Mutating a minibinder against type II secretion system protein H

The target was type II secretion system protein H from Nitrospirota, possibly a single domain of it.

Target sequence: MEDGMTLLSQKGYTLVETMTVMAIMASLSAVGLTTFSTQRAHHHLTDASRQVISDLRLVRQRAITEGVAGPVLFDPDGRKYVLPGLGERTLPPQVRFGLREEVPALADAVRPDDGISFRENALTFQPNGTITGLGGAVYLIHDSVQNEAVAVSVITTGRVKIRRWNGNAWR

Starting binder sequence: SDEDNEERLAAFREWLETDLPAALRYLAERIDSAPFSGSNRSFMLQAFDAAVEAAEGADPETVRMLEEVMEKLDRADDEYDRRNA

The two are predicted to dock like this:
């Protein structure tokens, strides 16, 4: 009986105290989960931008050294792109091509509908290292955040750069 | 303005057809001397695109001039990005 009464005597005090502790733990866990989700989204965007720029620079270098020309084909619906002679690449989880309405296009750029400014979703590096046609960018967003974006831009010389939207300006 | 750039680009394309090396020298100088922003930046990038087309099959010296313009554009665009970061 003492064991049962001890448990019961703790019940009123322990129940309120247990509920308070659980509420505190749930609140701390929610803050922790939000922080991890934001950091994971940031890392996925960073990884995606590094993947894309590395792949474009590789294709450019191969065009220069091997004389191979062919388009990089972007597929926004599939969250992927195809490299000439190197196959398909898929974006990291929850990353897609796109540009949210509240985020402007890069300075001096025309806004794309699907986050890909290249005509026919195609970008071709020539053997001299330049691109076919005019420059542009591909824009990357993450499903979980609204205020972050990345752009991988290419100018007519074939120069490839990463730019990041910080909520106020492209950096 | 954009209308002014269309006329400038048309004139530059005609120059490329008549004297490609001189047009390339002009472009190289303008990249060094003019502000690389706004309509000037747009013109220089489009003029480079036109110059690449005009220089298809050109002699090695003309190709080297085109490469010089390309390097100048890359440096100018790096500065442009730093200003707008």
């Amino acid at each position: 009986m003492e064991d049962g009464m001890t448990l019961l005597s703790q019940k009123g005090y322990t129940l309120v105290e247990t509920m308070t502790v659980m509420a505190i733990m749930a609140s701390l866990s929610a803050v922790g989960l939000t922080t991890f989700s934001t950091q994971r989204a940031h890392h996925h965007l960073t990884d995606a931008s590094r993947q894309v720029i590395s792949d474009l620079r590789l294709v450019r270098q191969r065009a220069i050294t091997e004389g191979v020309a062919g388009p990089v084909l972007f597929d926004p619906d599939g969250r992927k792109y195809v490299l000439p002679g190197l196959g398909e690449r898929t974006l990291p989880p929850q990353v897609r091509f796109g540009l949210r309405e509240e985020v402007p296009a890069l300075a001096d750029a025309v806004r794309p509908d699907d986050g890909i400014s290249f005509r026919e979703n195609a970008l071709t590096f020539q053997p001299n290292g330049t691109i076919t046609g005019l420059g542009g960018a591909v824009y990357l967003i993450h499903d979980s955040v609204q205020n972050e974006a990345v752009a991988v831009s290419v100018i007519t010389t074939g120069r490839v750069k990463i730019r990041r939207w910080n909520g106020n300006a492209w950096r | 303005s954009d209308e002014d750039n269309e006329e400038r680009l048309a004139a530059f394309r005609e120059w490329l057809e008549t004297d490609l090396p001189a047009a390339l020298r002009y472009l190289a100088e303008r990249i060094d001397s003019a502000p690389f922003s706004g309509s000037n930046r747009s013109f220089m990038l489009q003029a480079f695109d036109a110059a690449v087309e005009a220089a298809e099959g050109a002699d090695p010296e003309t190709v080297r001039m085109l490469e010089e313009v390309m390097e100048k554009l890359d440096r100018a665009d790096d500065e442009y990005d730093r200003r707008n970061a």

Every structure and every effect on binding described here was computed rather than measured.

Mutant 1. Carrying A85I, the binder was predicted to attach to the target less firmly. A85, in the loop at the binder's C-terminus, had only grazed target W170 and R171. With isoleucine there, the complex could not be modelled reliably, so no new contacts could be assigned. The larger, branched side chain may have been hard to accommodate, but the contacts did not establish a cause. The starting design was retained.

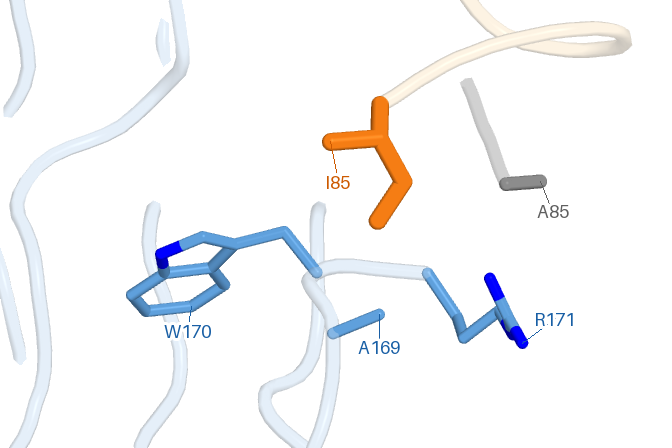
A85I near target A169, W170 and R171, with the mutant laid onto the earlier design's pose, the old side chain in gray, the new one in orange and the target's residues in blue. Each close-up shows one of several predicted models, with close polar atoms joined by dashes; some don't hold up in repeat predictions, and the text doesn't count them.

Mutant 2. The R41S mutant was, by prediction, a weaker binder. R41, in binder helix 3, had made only glancing contact with target D108 and I155. Serine removed both its reach and its positive charge, which might have been useful near the acidic D108. No trustworthy pose emerged to test that idea, and the mutation was dropped.

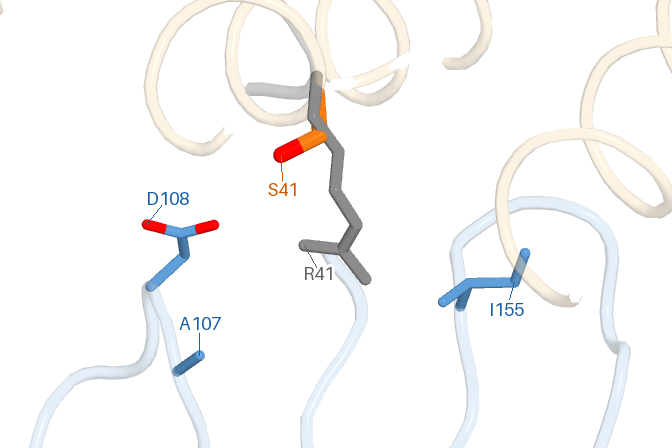
R41S near target A107, D108 and I155, with the mutant laid onto the earlier design's pose.

Mutant 3. Given R41E, the model expected diminished binding. This mutation reversed the charge beside target D108, and again the binder's placement was uncertain. Repulsion could have contributed, but neutral serine had also fared worse, so the simpler inference was that arginine supplied something both replacements lacked. R41 stayed.

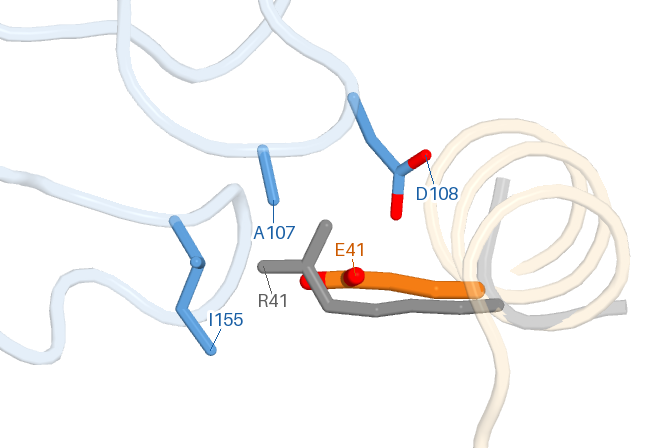
R41E near target A107, D108 and I155, with the mutant laid onto the earlier design's pose.

Mutant 4. After D49Q, predicted binding was greatly improved. D49, in binder helix 3, had rested against target L134. Q49 instead formed hydrogen bonds to the backbone of target I131 and G133 and packed against G133 and T156. Glutamine is one carbon longer than aspartate, and its neutral amide can donate hydrogen bonds as well as accept them. That reach and versatility probably suited the exposed backbone of this target loop. The mutant became the best design so far.

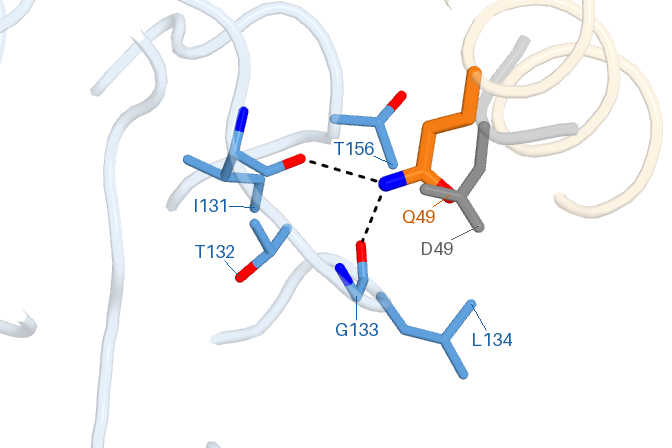
D49Q with target I131, T132, G133, L134 and T156.

Mutant 5. With F48Y added, the binder was predicted to hold the target more firmly. F48, also in helix 3, had lain against target T130, T156 and T157. Y48 kept the contacts with T130 and T157 but not T156, while binder V52, a turn further along, gained packing against target N128 and T130. No hydrogen bond to the target appeared for the new hydroxyl, so the benefit may have come from a small adjustment in how the helix sat. F48Y was carried forward with D49Q.

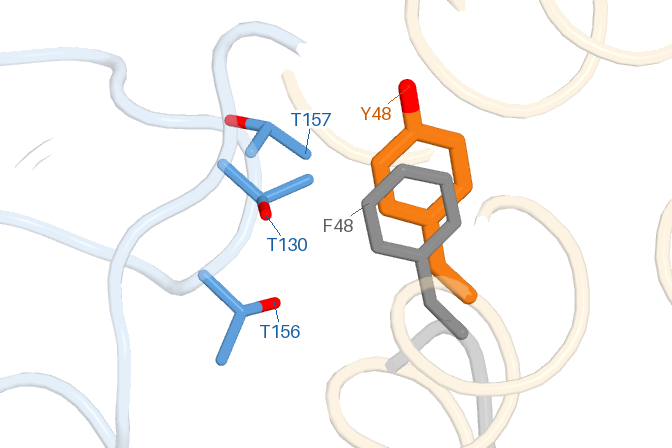
F48Y with target T130, T156 and T157.

Mutant 6. The double mutant E7A and D74E, modelled with the target, appeared to be a stronger binder. Position 7, in binder helix 1, had no lasting target contact as either residue. In helix 4, D74 had hydrogen-bonded to target T157 and met R159 through packing and a backbone hydrogen bond. E74 preserved all of this and added packing against T157, plausibly through its extra methylene. Neither mutation was tested alone, so the gain could not be assigned to one of them. Both entered the best design so far.

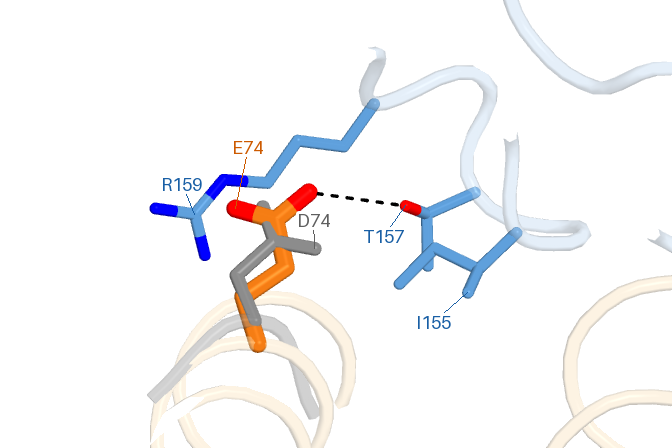
D74E with target I155, T157 and R159.

Mutant 7. Given the reversion Q49D, the model expected sharply diminished binding. Q49 had been hydrogen-bonding to the backbone of target I131 and G133 and packing against T156, whereas D49 only brushed I131. Binder L73 also lost its contact with target T157. The result mirrored mutant 4 and supported the inference that a short, charged side chain could not engage this loop. Glutamine was retained.

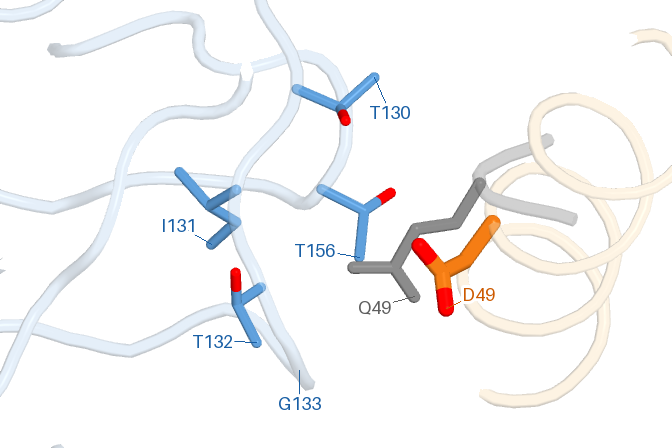
Q49D with target T130, I131, T132, G133 and T156.

Mutant 8. Binding after Y80L was reduced, according to the prediction. Y80, in binder helix 4, had packed against target A107 and D108 and formed hydrogen bonds with the A107 backbone and with D108. Leucine, which has no polar group in its side chain, kept only the packing against A107. Binder L45 also lost its packing against target I155 and its backbone hydrogen bond to T156. Tyrosine's ring and hydroxyl thus seemed to secure this loop and perhaps steady the neighbouring helix. Y80 stayed.

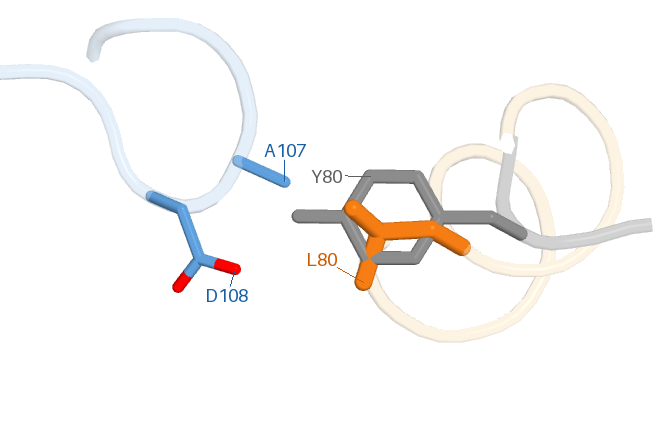
Y80L with target A107 and D108.

Mutant 9. Carrying Q49L and D77W, the binder was predicted to attach far less firmly. L49 packed against target T130 but could not make glutamine's hydrogen bonds to I131 and G133. In helix 4, D77 had touched target I155 and formed a salt bridge with K161; W77 spread over S153, V154, I155, R159 and K161 without that bridge. The binder shifted, losing the backbone-mediated hydrogen bonds from its L45, E74 and Y80 to target T156, R159 and A107, respectively. Broader packing apparently did not repay the lost polar interactions, although the two mutations' shares could not be separated. Neither was kept.

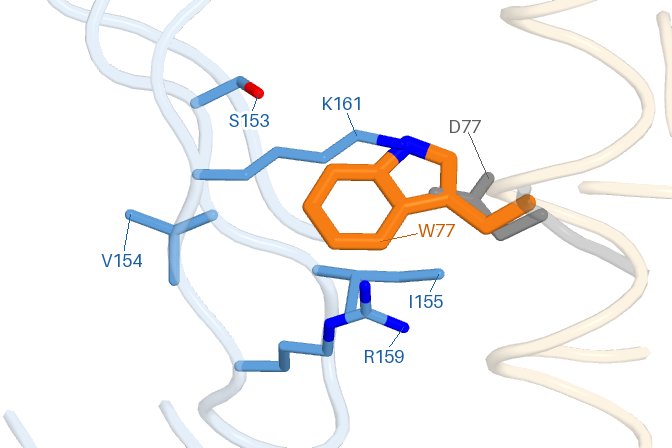
D77W with target S153, V154, I155, R159 and K161.

Mutant 10. The D81W mutant was, as modelled, a much weaker binder. D81, in helix 4, had formed salt bridges with target K161 and R163. Tryptophan packed against target L106 and R163 but offered no charge to pair with. Binder D77 lost its own salt bridge to K161, and binder Q49 lost its hydrogen bond to target G133 and its contact with T156. The mutation therefore seemed to unsettle both helices at the interface, and it was discarded.

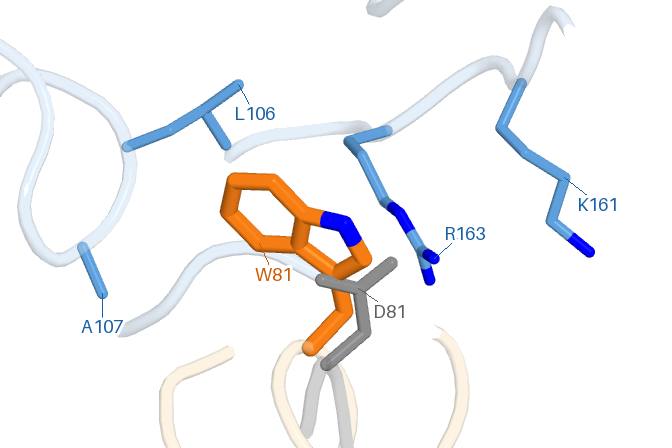
D81W with target L106, A107, K161 and R163.

Mutant 11. Given D81N, the model expected greatly diminished binding. Asparagine is nearly the same size as aspartate, and it still packed against target R163 and formed a hydrogen bond with it. Both salt bridges from position 81 disappeared, however, as did the one between binder D77 and target K161. Since a close size match had suffered a large loss just as tryptophan had, the missing negative charge was the likeliest common cause. D81 was retained.

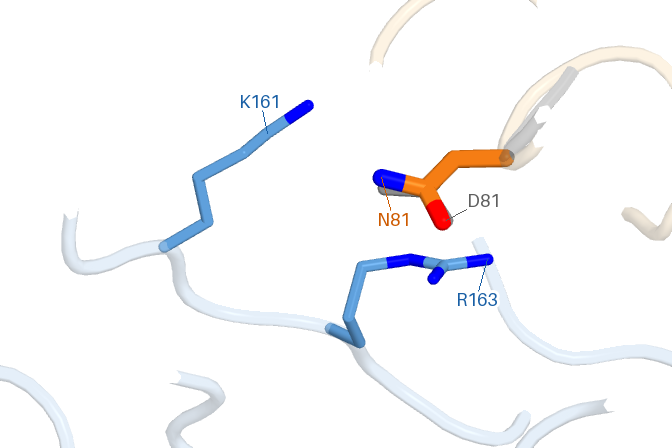
D81N with target K161 and R163.

Mutant 12. After Q49G, predicted binding was reduced. Glycine made no persistent target contact, giving up the hydrogen bonds to I131 and G133 and the packing against T156, and it also tends to destabilize helices. The loss was nevertheless smaller than with Q49D. This suggested that aspartate had carried a penalty of its own, perhaps from placing a charge near backbone carbonyls. The best design so far kept Q49.

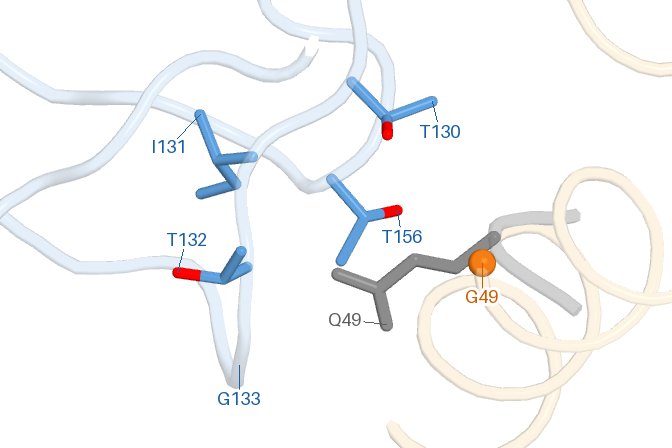
Q49G with target T130, I131, T132, G133 and T156.

Mutant 13. With Q46L, the binder was predicted to attach about as firmly as before. Position 46, in helix 3, lay against target L134 as either glutamine or leucine, and in the mutant binder S42 and L45 also reached L134. Pairing two leucines was chemically reasonable, but the added contacts brought no clear computed benefit, and they did not reveal why. The mutation was not adopted.

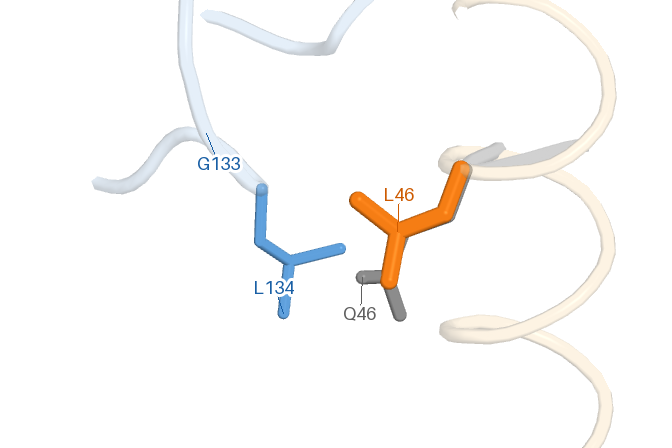
Q46L with target G133 and L134.

Mutant 14. The double mutant G38W and M70Y was predicted to be a far weaker binder. G38, in a binder loop, had made a backbone hydrogen bond to target D108, and M70, in helix 4, had packed against target T157. The mutant gave no dependable pose from which to read new contacts. Tryptophan may have disturbed a loop shape that glycine allowed, or a rigid tyrosine ring may have fitted less well than flexible methionine. The blame could not be divided, and both mutations were dropped.

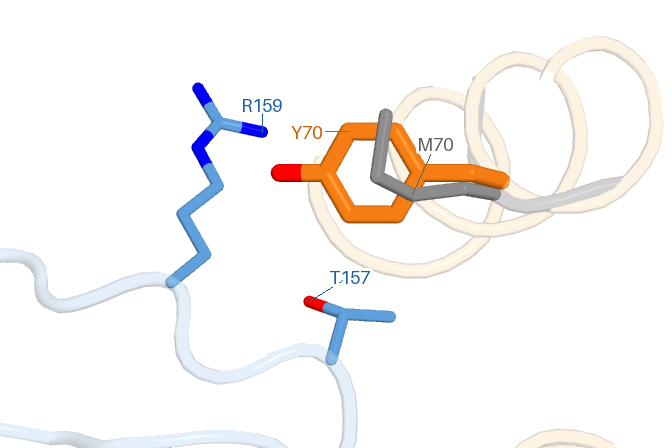
M70Y near target T157 and R159, with the mutant laid onto the earlier design's pose.

Mutant 15. Given A85S, the model expected essentially unaltered binding. Like alanine, serine only skimmed target R163, A169, W170 and R171, although binder D81 gained a backbone hydrogen bond to R163. A small side chain seemed acceptable at this terminus with or without a hydroxyl. With no clear gain, A85 stayed.

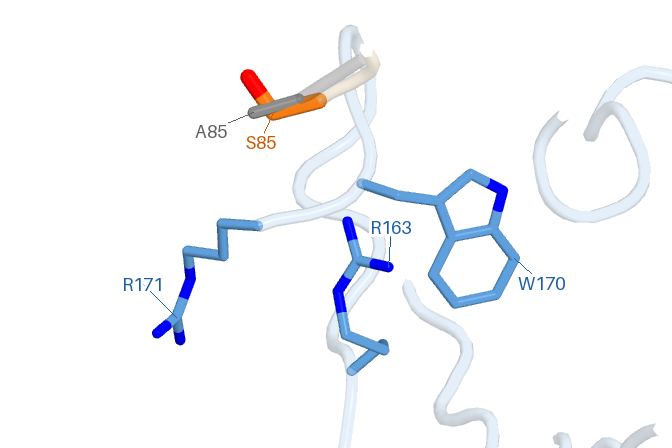
A85S with target R163, W170 and R171.

Mutant 16. Binding after A85L was predicted to be reduced. Leucine still made only faint contact with target A169, W170 and R171, and it lost alanine's light touch on R163. These small differences did not explain the decline. Taken with the isoleucine and serine mutants, however, the result suggested that the position tolerated small residues better than bulky hydrophobic ones. The mutation was not kept.

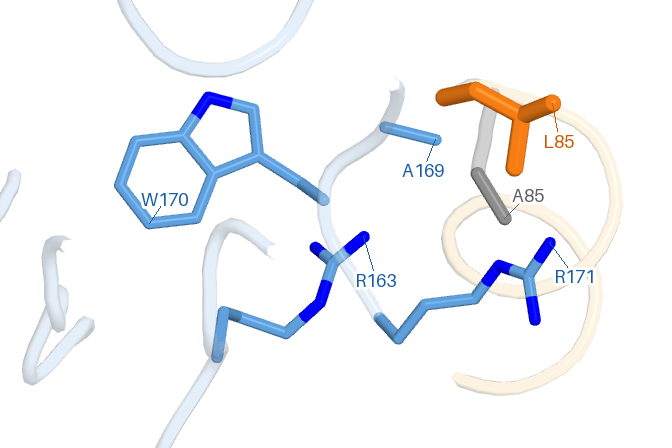
A85L with target R163, A169, W170 and R171.

The best design overall was mutant 6, which carried E7A, F48Y, D49Q and D74E. It was predicted to bind far better than the starting design, and its interface was modelled with confidence.

Final binder sequence: SDEDNEARLAAFREWLETDLPAALRYLAERIDSAPFSGSNRSFMLQAYQAAVEAAEGADPETVRMLEEVMEKLERADDEYDRRNA

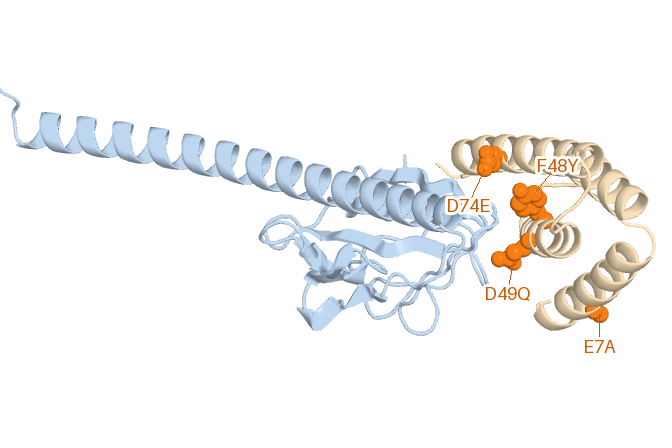
The whole final complex, with the target in pale blue, the binder in pale orange and the side chains that differ from the start as orange spheres.

The predictions favored a binder that met this target with two helices and well-placed polar groups. On helix 3, position 49 called for a long, neutral hydrogen-bonding side chain, glutamine, to reach the backbone of target I131 and G133. Tyrosine was preferred to phenylalanine at position 48, against target T130 and T157, with binder L45 and V52 packing on either side.

On helix 4, the predictions favored acidic residues facing the target's basic strand residues R159, K161 and R163. Binder D77, D78 and D81 supplied the salt bridges, and the case for negative charge was clearest at position 81. Binder M70, L73 and E74 gathered around target T157, though E74 was only tested together with E7A. Position 80 was better served by tyrosine, which could both pack and hydrogen-bond at target A107 and D108, than by leucine.

The changes to avoid, on these predictions, were removing the charge at binder position 81, shortening Q49, replacing R41 with serine or glutamate, and putting a bulky hydrophobic residue at position 85. The pairs Q49L with D77W and G38W with M70Y were also strongly disfavored. None of the mutants that introduced leucine, isoleucine or tryptophan improved predicted binding, which suggested that this surface rewarded matched charges and hydrogen bonds more than added hydrophobic bulk.